Designing a minibinder against a nuclear transport factor 2 family protein

The site on this target, a nuclear transport factor 2 family protein from Pseudomonadota, poses a mixed chemical problem. Its helices display leucine, isoleucine, methionine and tyrosine, while the adjoining loops expose hydroxyls and backbone groups. A binder has to cover the nonpolar surface and also compensate for any water it strips from the polar groups.

Target sequence: MLTTIQSHSSTPAGLHPAVAPSLAKWHAMIDSQDLGGLGAITHPDVVFRSPIAFSPYHTAAALELALTTVLQVFEDFTYHRQLASDDGLSVVLEFSARVGDKNLKGIDFIRFDKAGKIVDFEVMVRPLSGLQALGAEMGARIGQPLSAYKAKLAQSPMD

Starting binder, 64 residues: SRRVLYRSEGIEYTEDDIDIMQFFLDLFEGATGGDPELLAKYPPEFLRELEEFARIVEEARRRR

In silico complex, binder last:
């Protein structure tokens, strides 16, 4: 179970008015470990850039799957510095976490559109040993999501 | 809107399906790196399913 330590309440200065409510919802979902509200703040054509693979994903489905999986992997997840771009539409959320006995740091580099929907979500992680541990643990958790996905495909067989 | 990108054997694969399959393939590659000892720990049926995902993704993207 991911243990979340709530970050300090400071919100980056200069957020676009549509972004502040979405970022607050993001933090609430992380604090509760319940991503049920993710679709409401995410553009359906969001681009997700994983720290593990170079090529991005172009669907909200992929982002949601990745985030729900990583919530099972990170322990002691904590946000630290939070920054906003000059136009208030991008944020950088610095985090720390633990995967097994490996400590890591990373950033969530998130861009919103002017309606406050996430349109780009990029994660970067250091050091190499932390990233490797993250990849191994994400990979170890493929089985159940893959089985659920296969079951979904079988519900509407054609011909 | 989620368009059907590829159809084979009566199954329709949407853009969501292709991204999800690619995500599983990427996680498996990240976890194993092709190391034979790690690969050997997976059931053969699981490996065959990932190989099928790889074929579907490749064909869907070639036909776009």

All structures here are computed, and every statement about binding rests on a prediction for the interface rather than a measurement. The binder meets the target mainly through its helices 1 and 3. Each variant is made from the parent, meaning the best design so far, and all mutations are in the binder.

1. E15->T with F24->W is predicted to weaken binding. Both lie in helix 1, where E15 only grazes target T59 and threonine makes no lasting contact. F24 sits among target L65, I142, P145, L146 and Y149, and tryptophan keeps those neighbours, but binder D19 loses a hydrogen bond to target T59 as binder D16 gains one. The larger ring may nudge the helix, although the two mutations cannot be separated. The starting design remains the parent.

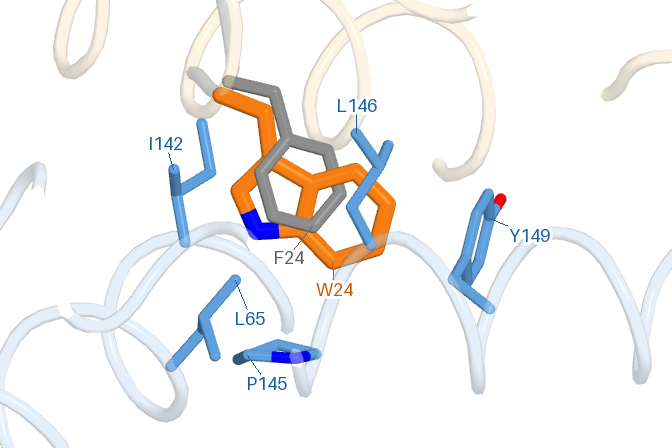
F24->W among target L65, I142, P145, L146 and Y149, with the old side chain gray, the new one orange and target residues blue. Here and below, any dashes link polar atoms that lie close in one sampled model; a bond that most other predictions lack is treated as absent in the text.

2. I18->L, I20->L and G30->E, all in helix 1, are predicted to be neutral together. Position 18 stays off the target, L20 lies against target A61 and Y149 as isoleucine does, and E30 adds packing against target I52. Binder D19 loses its hydrogen bonds to target T59, so gains and losses may cancel. The parent is unchanged.

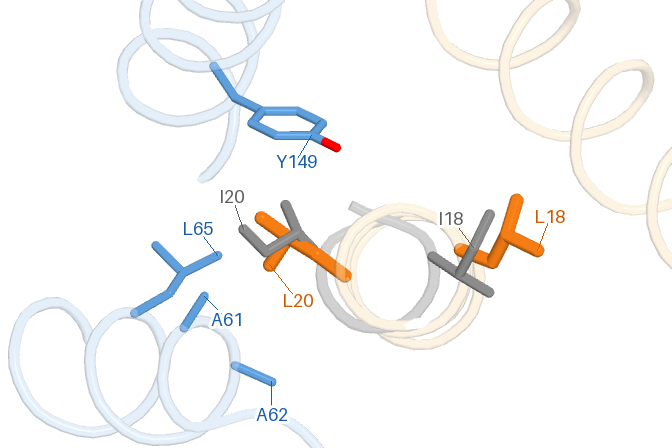
I20->L and I18->L, with target A61, A62, L65 and Y149.

3. With F46->L, computed binding goes up. This helix 3 residue rests on target I142 and L146. Leucine keeps both contacts and reaches target G143, while binder L50 gains contact with target I142. A smaller nonpolar side chain plausibly lets the helices settle together better than a rigid ring does. This variant becomes the parent.

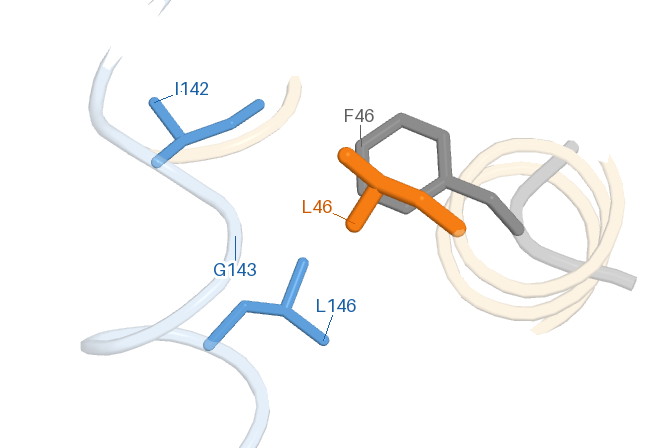
F46->L beside target I142, G143 and L146.

4. L27->I with R61->E is predicted to be beneficial. In helix 1, either side chain at position 27 touches target M138 and I142, and position 61 in helix 3 has no stable target contact before or after. The contacts do not explain the gain, which could reflect shape or overall charge. Both mutations are carried forward.

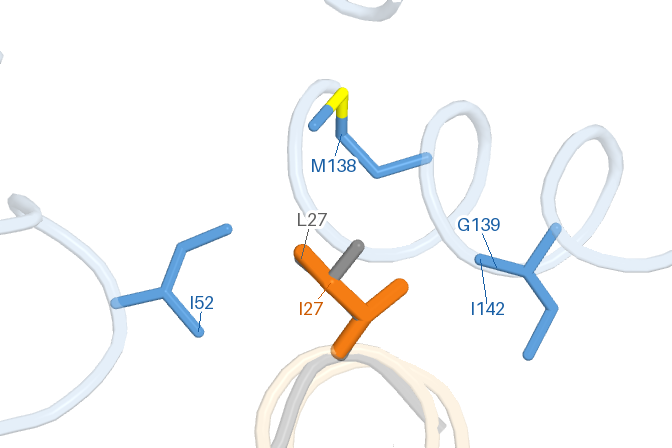
L27->I with target I52, M138, G139 and I142.

5. I27->F is predicted to be strongly deleterious. The ring retains target M138 and I142 and reaches target T69. However, binder M21 and F28 lose their packing, and binder Y42 loses a hydrogen bond to the backbone of target G139. The ring probably takes more room than this spot offers, so an added contact comes at its neighbours' expense. I27 stays.

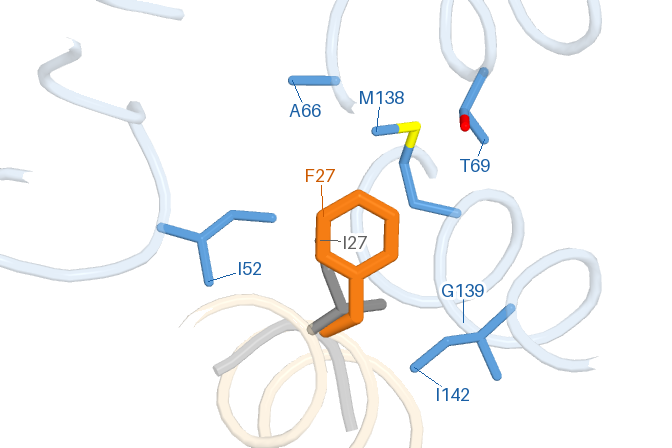
I27->F with target I52, A66, T69, M138, G139 and I142.

6. With I27->P, computed binding goes down sharply. Proline gives up the packing on target M138 and I142 and only brushes target I52, G135 and G139. It also lacks the backbone NH needed for a helical hydrogen bond, so it may distort helix 1 as well as leave nonpolar surface uncovered. The parent is kept.

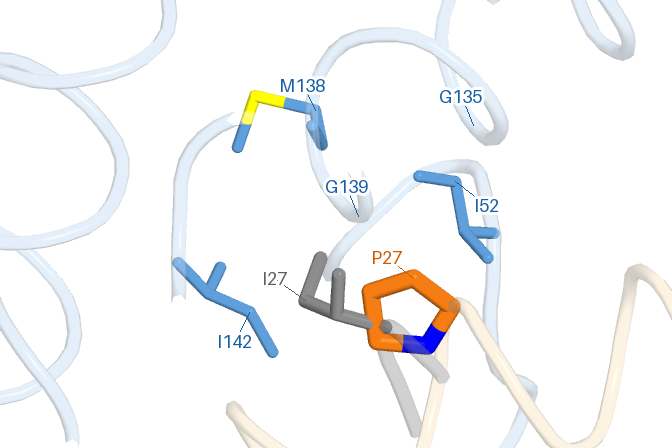
I27->P with target I52, G135, M138, G139 and I142.

7. F24->E is predicted to be harmful. Glutamate still touches target I142 and P145 but loses target L65, L146 and Y149. The likely cost is twofold: the ring no longer bridges these side chains, and a carboxylate sits in surroundings that poorly replace its water. F24 stays.

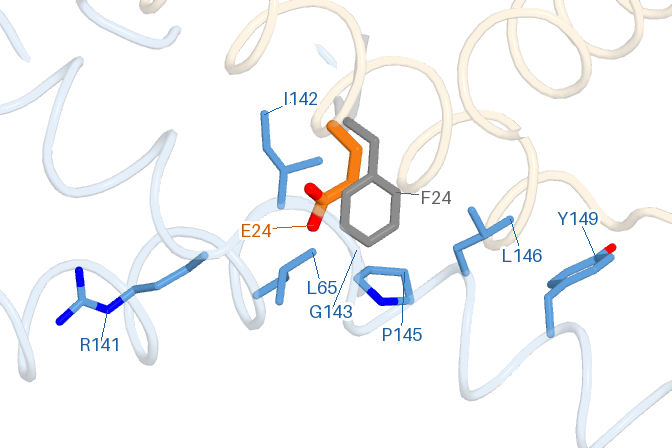
F24->E with target L65, I142, P145, L146 and Y149.

8. F53->Y is predicted to be harmless. This helix 3 ring keeps its place on target L146 and Y149, though contact with target K150 lapses. The added hydroxyl finds no hydrogen bond to the target, which suggests that the ring does the work. With no gain, the parent keeps F53.

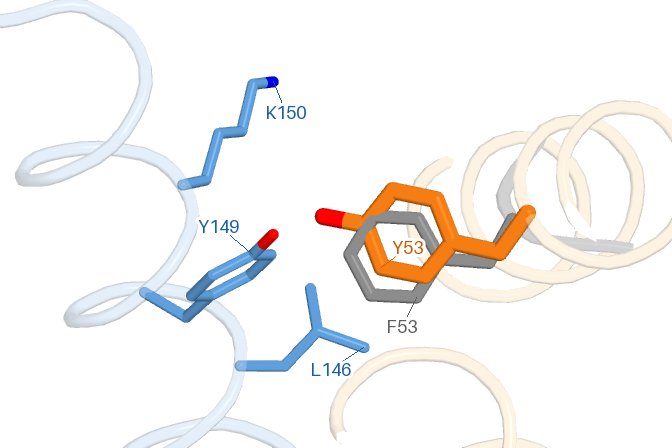
F53->Y beside target L146, Y149 and K150.

9. L50->E is predicted to weaken binding greatly. In the parent, this helix 3 leucine lies against target L146. The variant cannot be placed reliably on the target, so its contacts are unknown, but pressing a charge against a leucine is a plausible cause. L50 is retained.

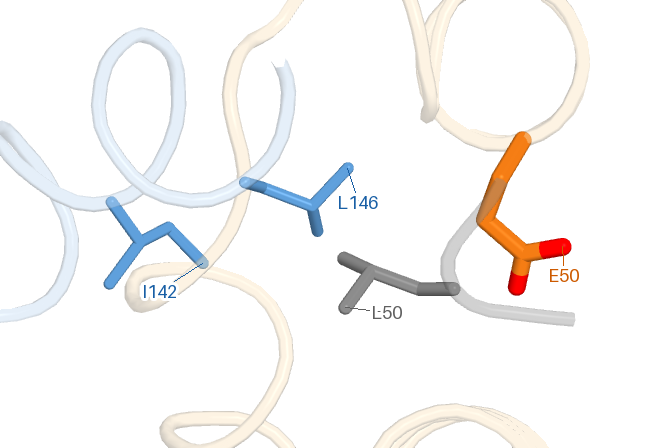
L50->E laid onto the parent's pose, with target I142 and L146.

10. D19->L, I20->L and A31->M, all in helix 1, are predicted to be very harmful. D19 hydrogen bonds to the backbone of target H58 and T59, whereas leucine merely rests against that histidine. L20 exchanges target L65 for A62, and M31 presses on target G135, A136 and G139, which alanine only skims. Since I20->L appears in neutral variant 2, suspicion falls on the lost hydrogen bonds or crowding at position 31. None is kept.

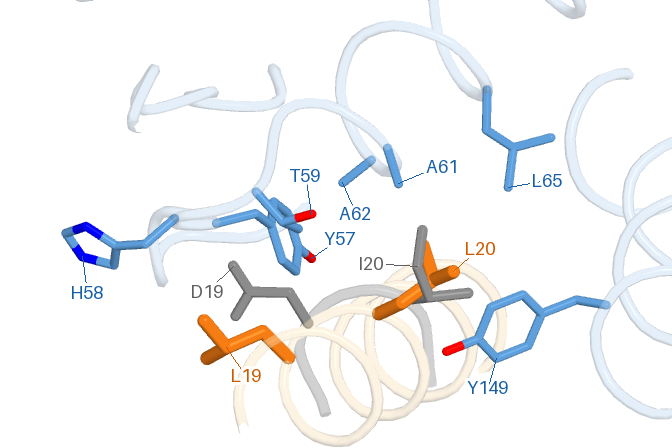
D19->L and I20->L, with target Y57, H58, T59, A61, A62, L65 and Y149.

11. With L5->T, A31->D and L46->F, computed binding goes down steeply. Position 5, in strand 1, stays clear of the target. D31 brings a charge against target G139, and F46 touches target I142 and L146 but loses G143. Reversing the mutation of variant 3 probably explains part of the drop, and the aspartate may add to it. The parent stands.

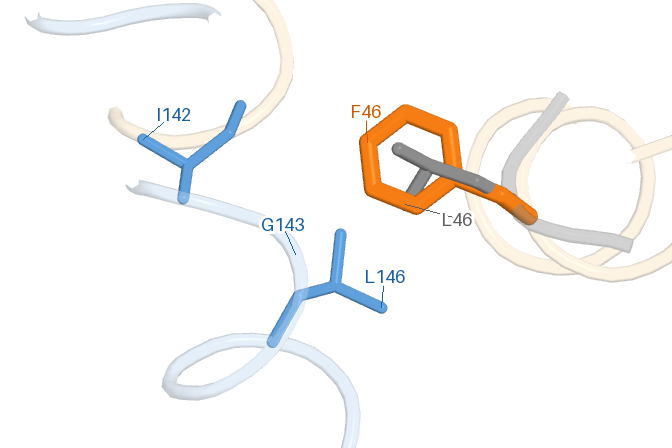
L46->F beside target I142, G143 and L146.

12. D17->H, F23->W and E52->L leave computed binding about the same. In helix 1, H17 trades a hydrogen bond to target Y149 for packing on target L153. W23 keeps target Y57, L65 and A66 and extends to T69 and M138, while position 52 in helix 3 stays out of the interface. There seems to be room for a larger ring at position 23, but the set is not adopted.

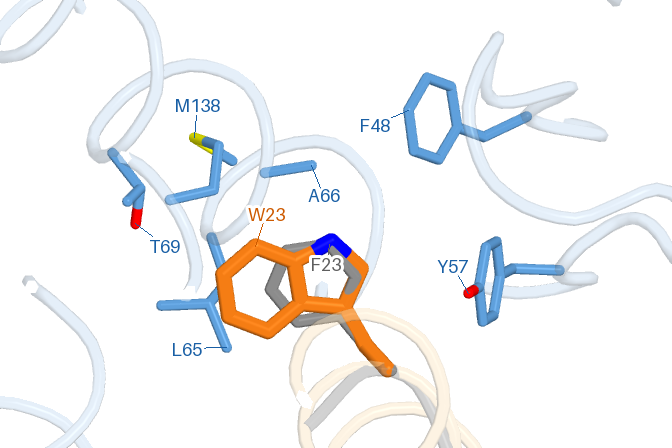
F23->W with target F48, Y57, L65, A66, T69 and M138.

13. D17->W with D19->Y is predicted to be neutral. Both aspartates' hydrogen bonds disappear, but W17 spreads over target Y149, K152, L153 and M158, and Y19 lies along target Y57, H58 and T59. Broad aromatic packing may repay the polar losses. The bond from binder Y42 to target G139 also goes, so its loss alone is unlikely to explain the large drops elsewhere. The parent is unchanged.

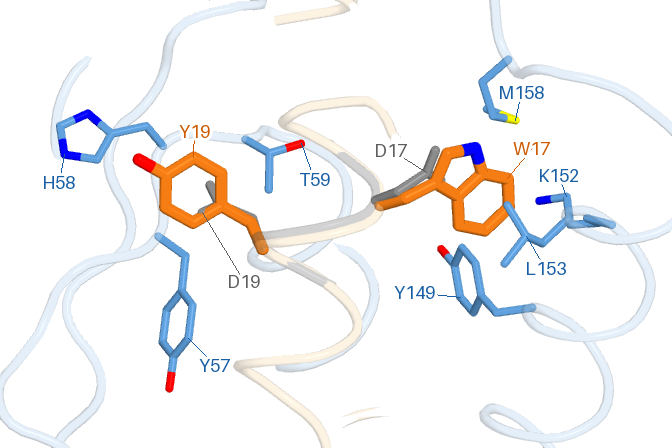
D19->Y and D17->W, with target Y57, H58, T59, Y149, K152, L153 and M158.

14. D26->E with I27->F is predicted to be severely deleterious. The parent's D26, in helix 1, touches target A53 and hydrogen bonds to target Y57, while I27 covers target M138 and I142. The variant yields no trustworthy bound arrangement to compare. I27->F causes a large predicted loss by itself, so little can be inferred about glutamate. Both are dropped.

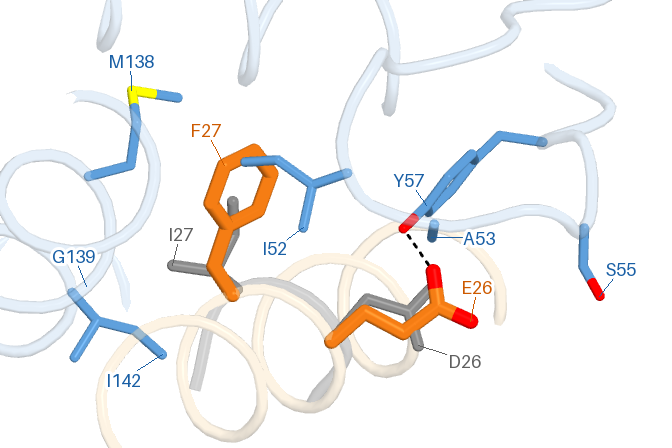
I27->F and D26->E, with target I52, A53, Y57, M138 and I142.

15. F24->I, D26->V and E49->D are predicted to weaken binding markedly. The modelled placement is too uncertain for new contacts to be read. Isoleucine removes the bridging ring, valine cannot hydrogen bond to target Y57, and the shorter aspartate may fail to keep the salt bridge from E49, in helix 3, to target K150. Any of these could contribute, and none is kept.

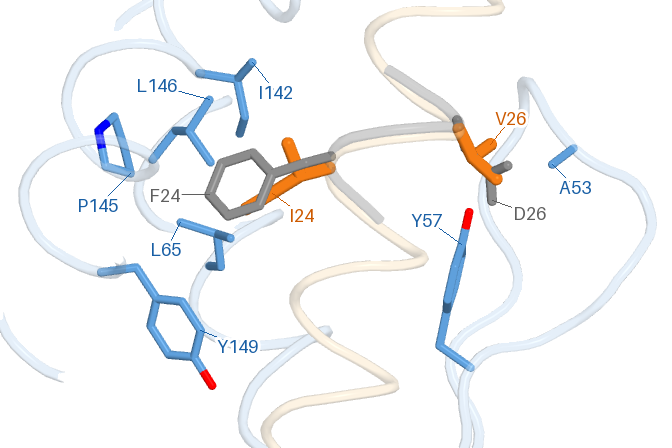
F24->I and D26->V, with target A53, Y57, L65, I142, P145, L146 and Y149.

16. M21->L, F23->L and D26->R are predicted to be harmless as a set. Along helix 1, L21 nearly loses target Y149, while L23 holds target Y57, L65 and A66 and adds A62. R26 replaces the hydrogen bond to target Y57 with one to the backbone of target S55. Position 26 therefore seems not to require a negative charge, perhaps because another polar partner is within reach. The parent stays.

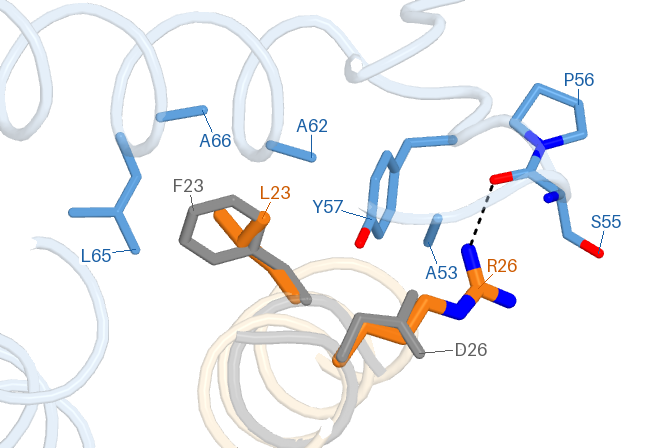
F23->L and D26->R, with target A53, S55, Y57, A62, L65 and A66.

17. With F28->V and A31->L, computed binding goes down substantially. In helix 1, valine scarcely reaches target I142, which F28 covers, while L31 pushes against target G135 and A136. Too little side chain at one position and too much at the other is a reasonable reading, though neither is tested alone. Both are discarded.

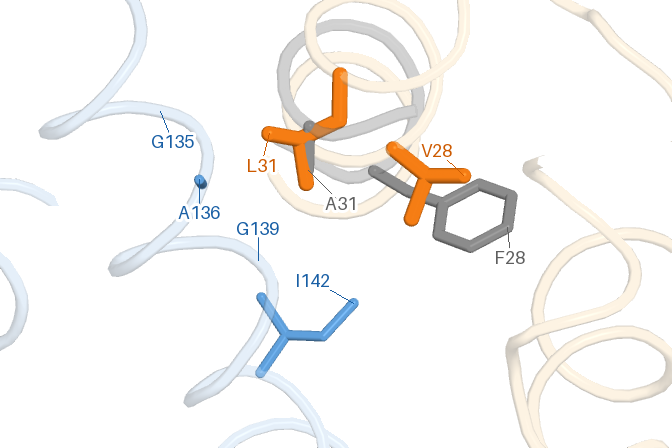
A31->L and F28->V, with target G135, A136, G139 and I142.

18. D19->I, D26->F and F53->Y are predicted to be highly deleterious, and no dependable complex emerges. F53->Y is neutral alone, which points toward the aspartates. Replacing both removes the side chains that hydrogen bond to target Y57, H58 and T59, possibly leaving helix 1 poorly registered against that loop. The parent is retained.

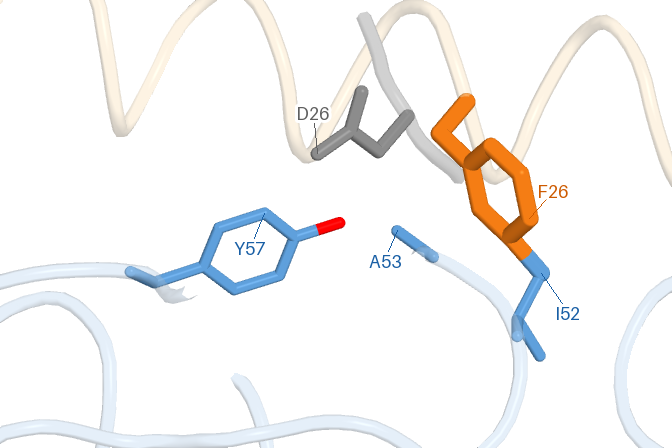
D26->F beside target I52, A53 and Y57.

19. R2->K, F28->I and L38->T are predicted to strengthen binding. Lysine, in a binder loop, gives up arginine's salt bridge to target D45. I28 maintains the contact with target I142, and position 38 in helix 2 stays off the target. Binder I11 gains packing on target L153, but that also happens in neutral variants and a harmful one, so the contacts offer no clear explanation. All three mutations are carried forward.

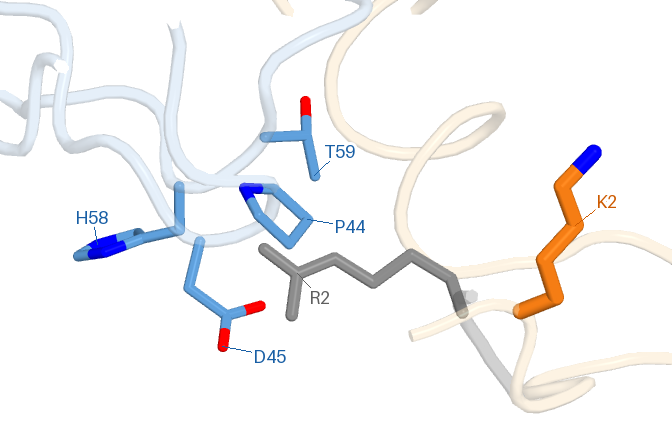
R2->K with target P44, D45, H58 and T59.

Variant 19 is the best design overall, with predicted binding far stronger than that of the start. It carries R2->K, L27->I, F28->I, L38->T, F46->L and R61->E.

Final sequence: SKRVLYRSEGIEYTEDDIDIMQFFLDIIEGATGGDPETLAKYPPELLRELEEFARIVEEAERRR

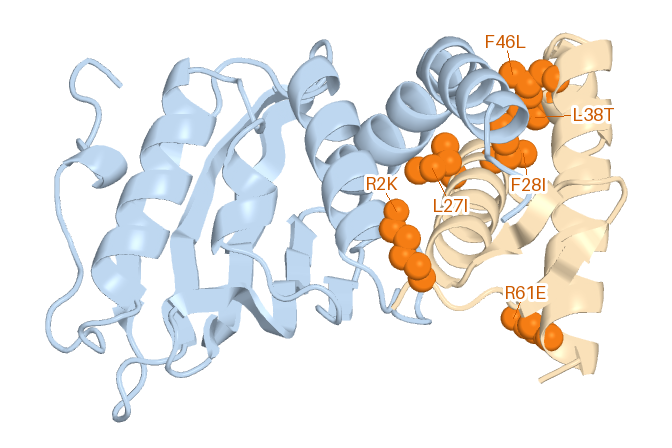
The final complex, with the target pale blue, the binder pale orange and side chains that differ from the start as orange spheres.

The predictions favor a binder that fits nonpolar side chains closely against target L65, M138, I142, L146 and Y149. In helix 1, this means phenylalanine at 24, a medium aliphatic residue such as isoleucine at 27, and enough length at 28 to reach target I142. In helix 3, it means leucine at 46 and 50 and an aromatic ring at 53. Binder position 23 appears more permissive, accepting leucine or tryptophan in neutral combinations.

Around this core, the favored design keeps polar links from binder D19 and D26 to the target loop spanning Y57 to T59, and from binder D17 to target Y149. These seem replaceable when the variant supplies another hydrogen bond or broad packing. The predictions argue against glutamate at binder positions 24 and 50, and against phenylalanine or proline at 27. More tentatively, because the evidence comes only from combined mutations, they disfavor aliphatic residues at 19, nonpolar residues at 26, and anything larger than alanine at 31.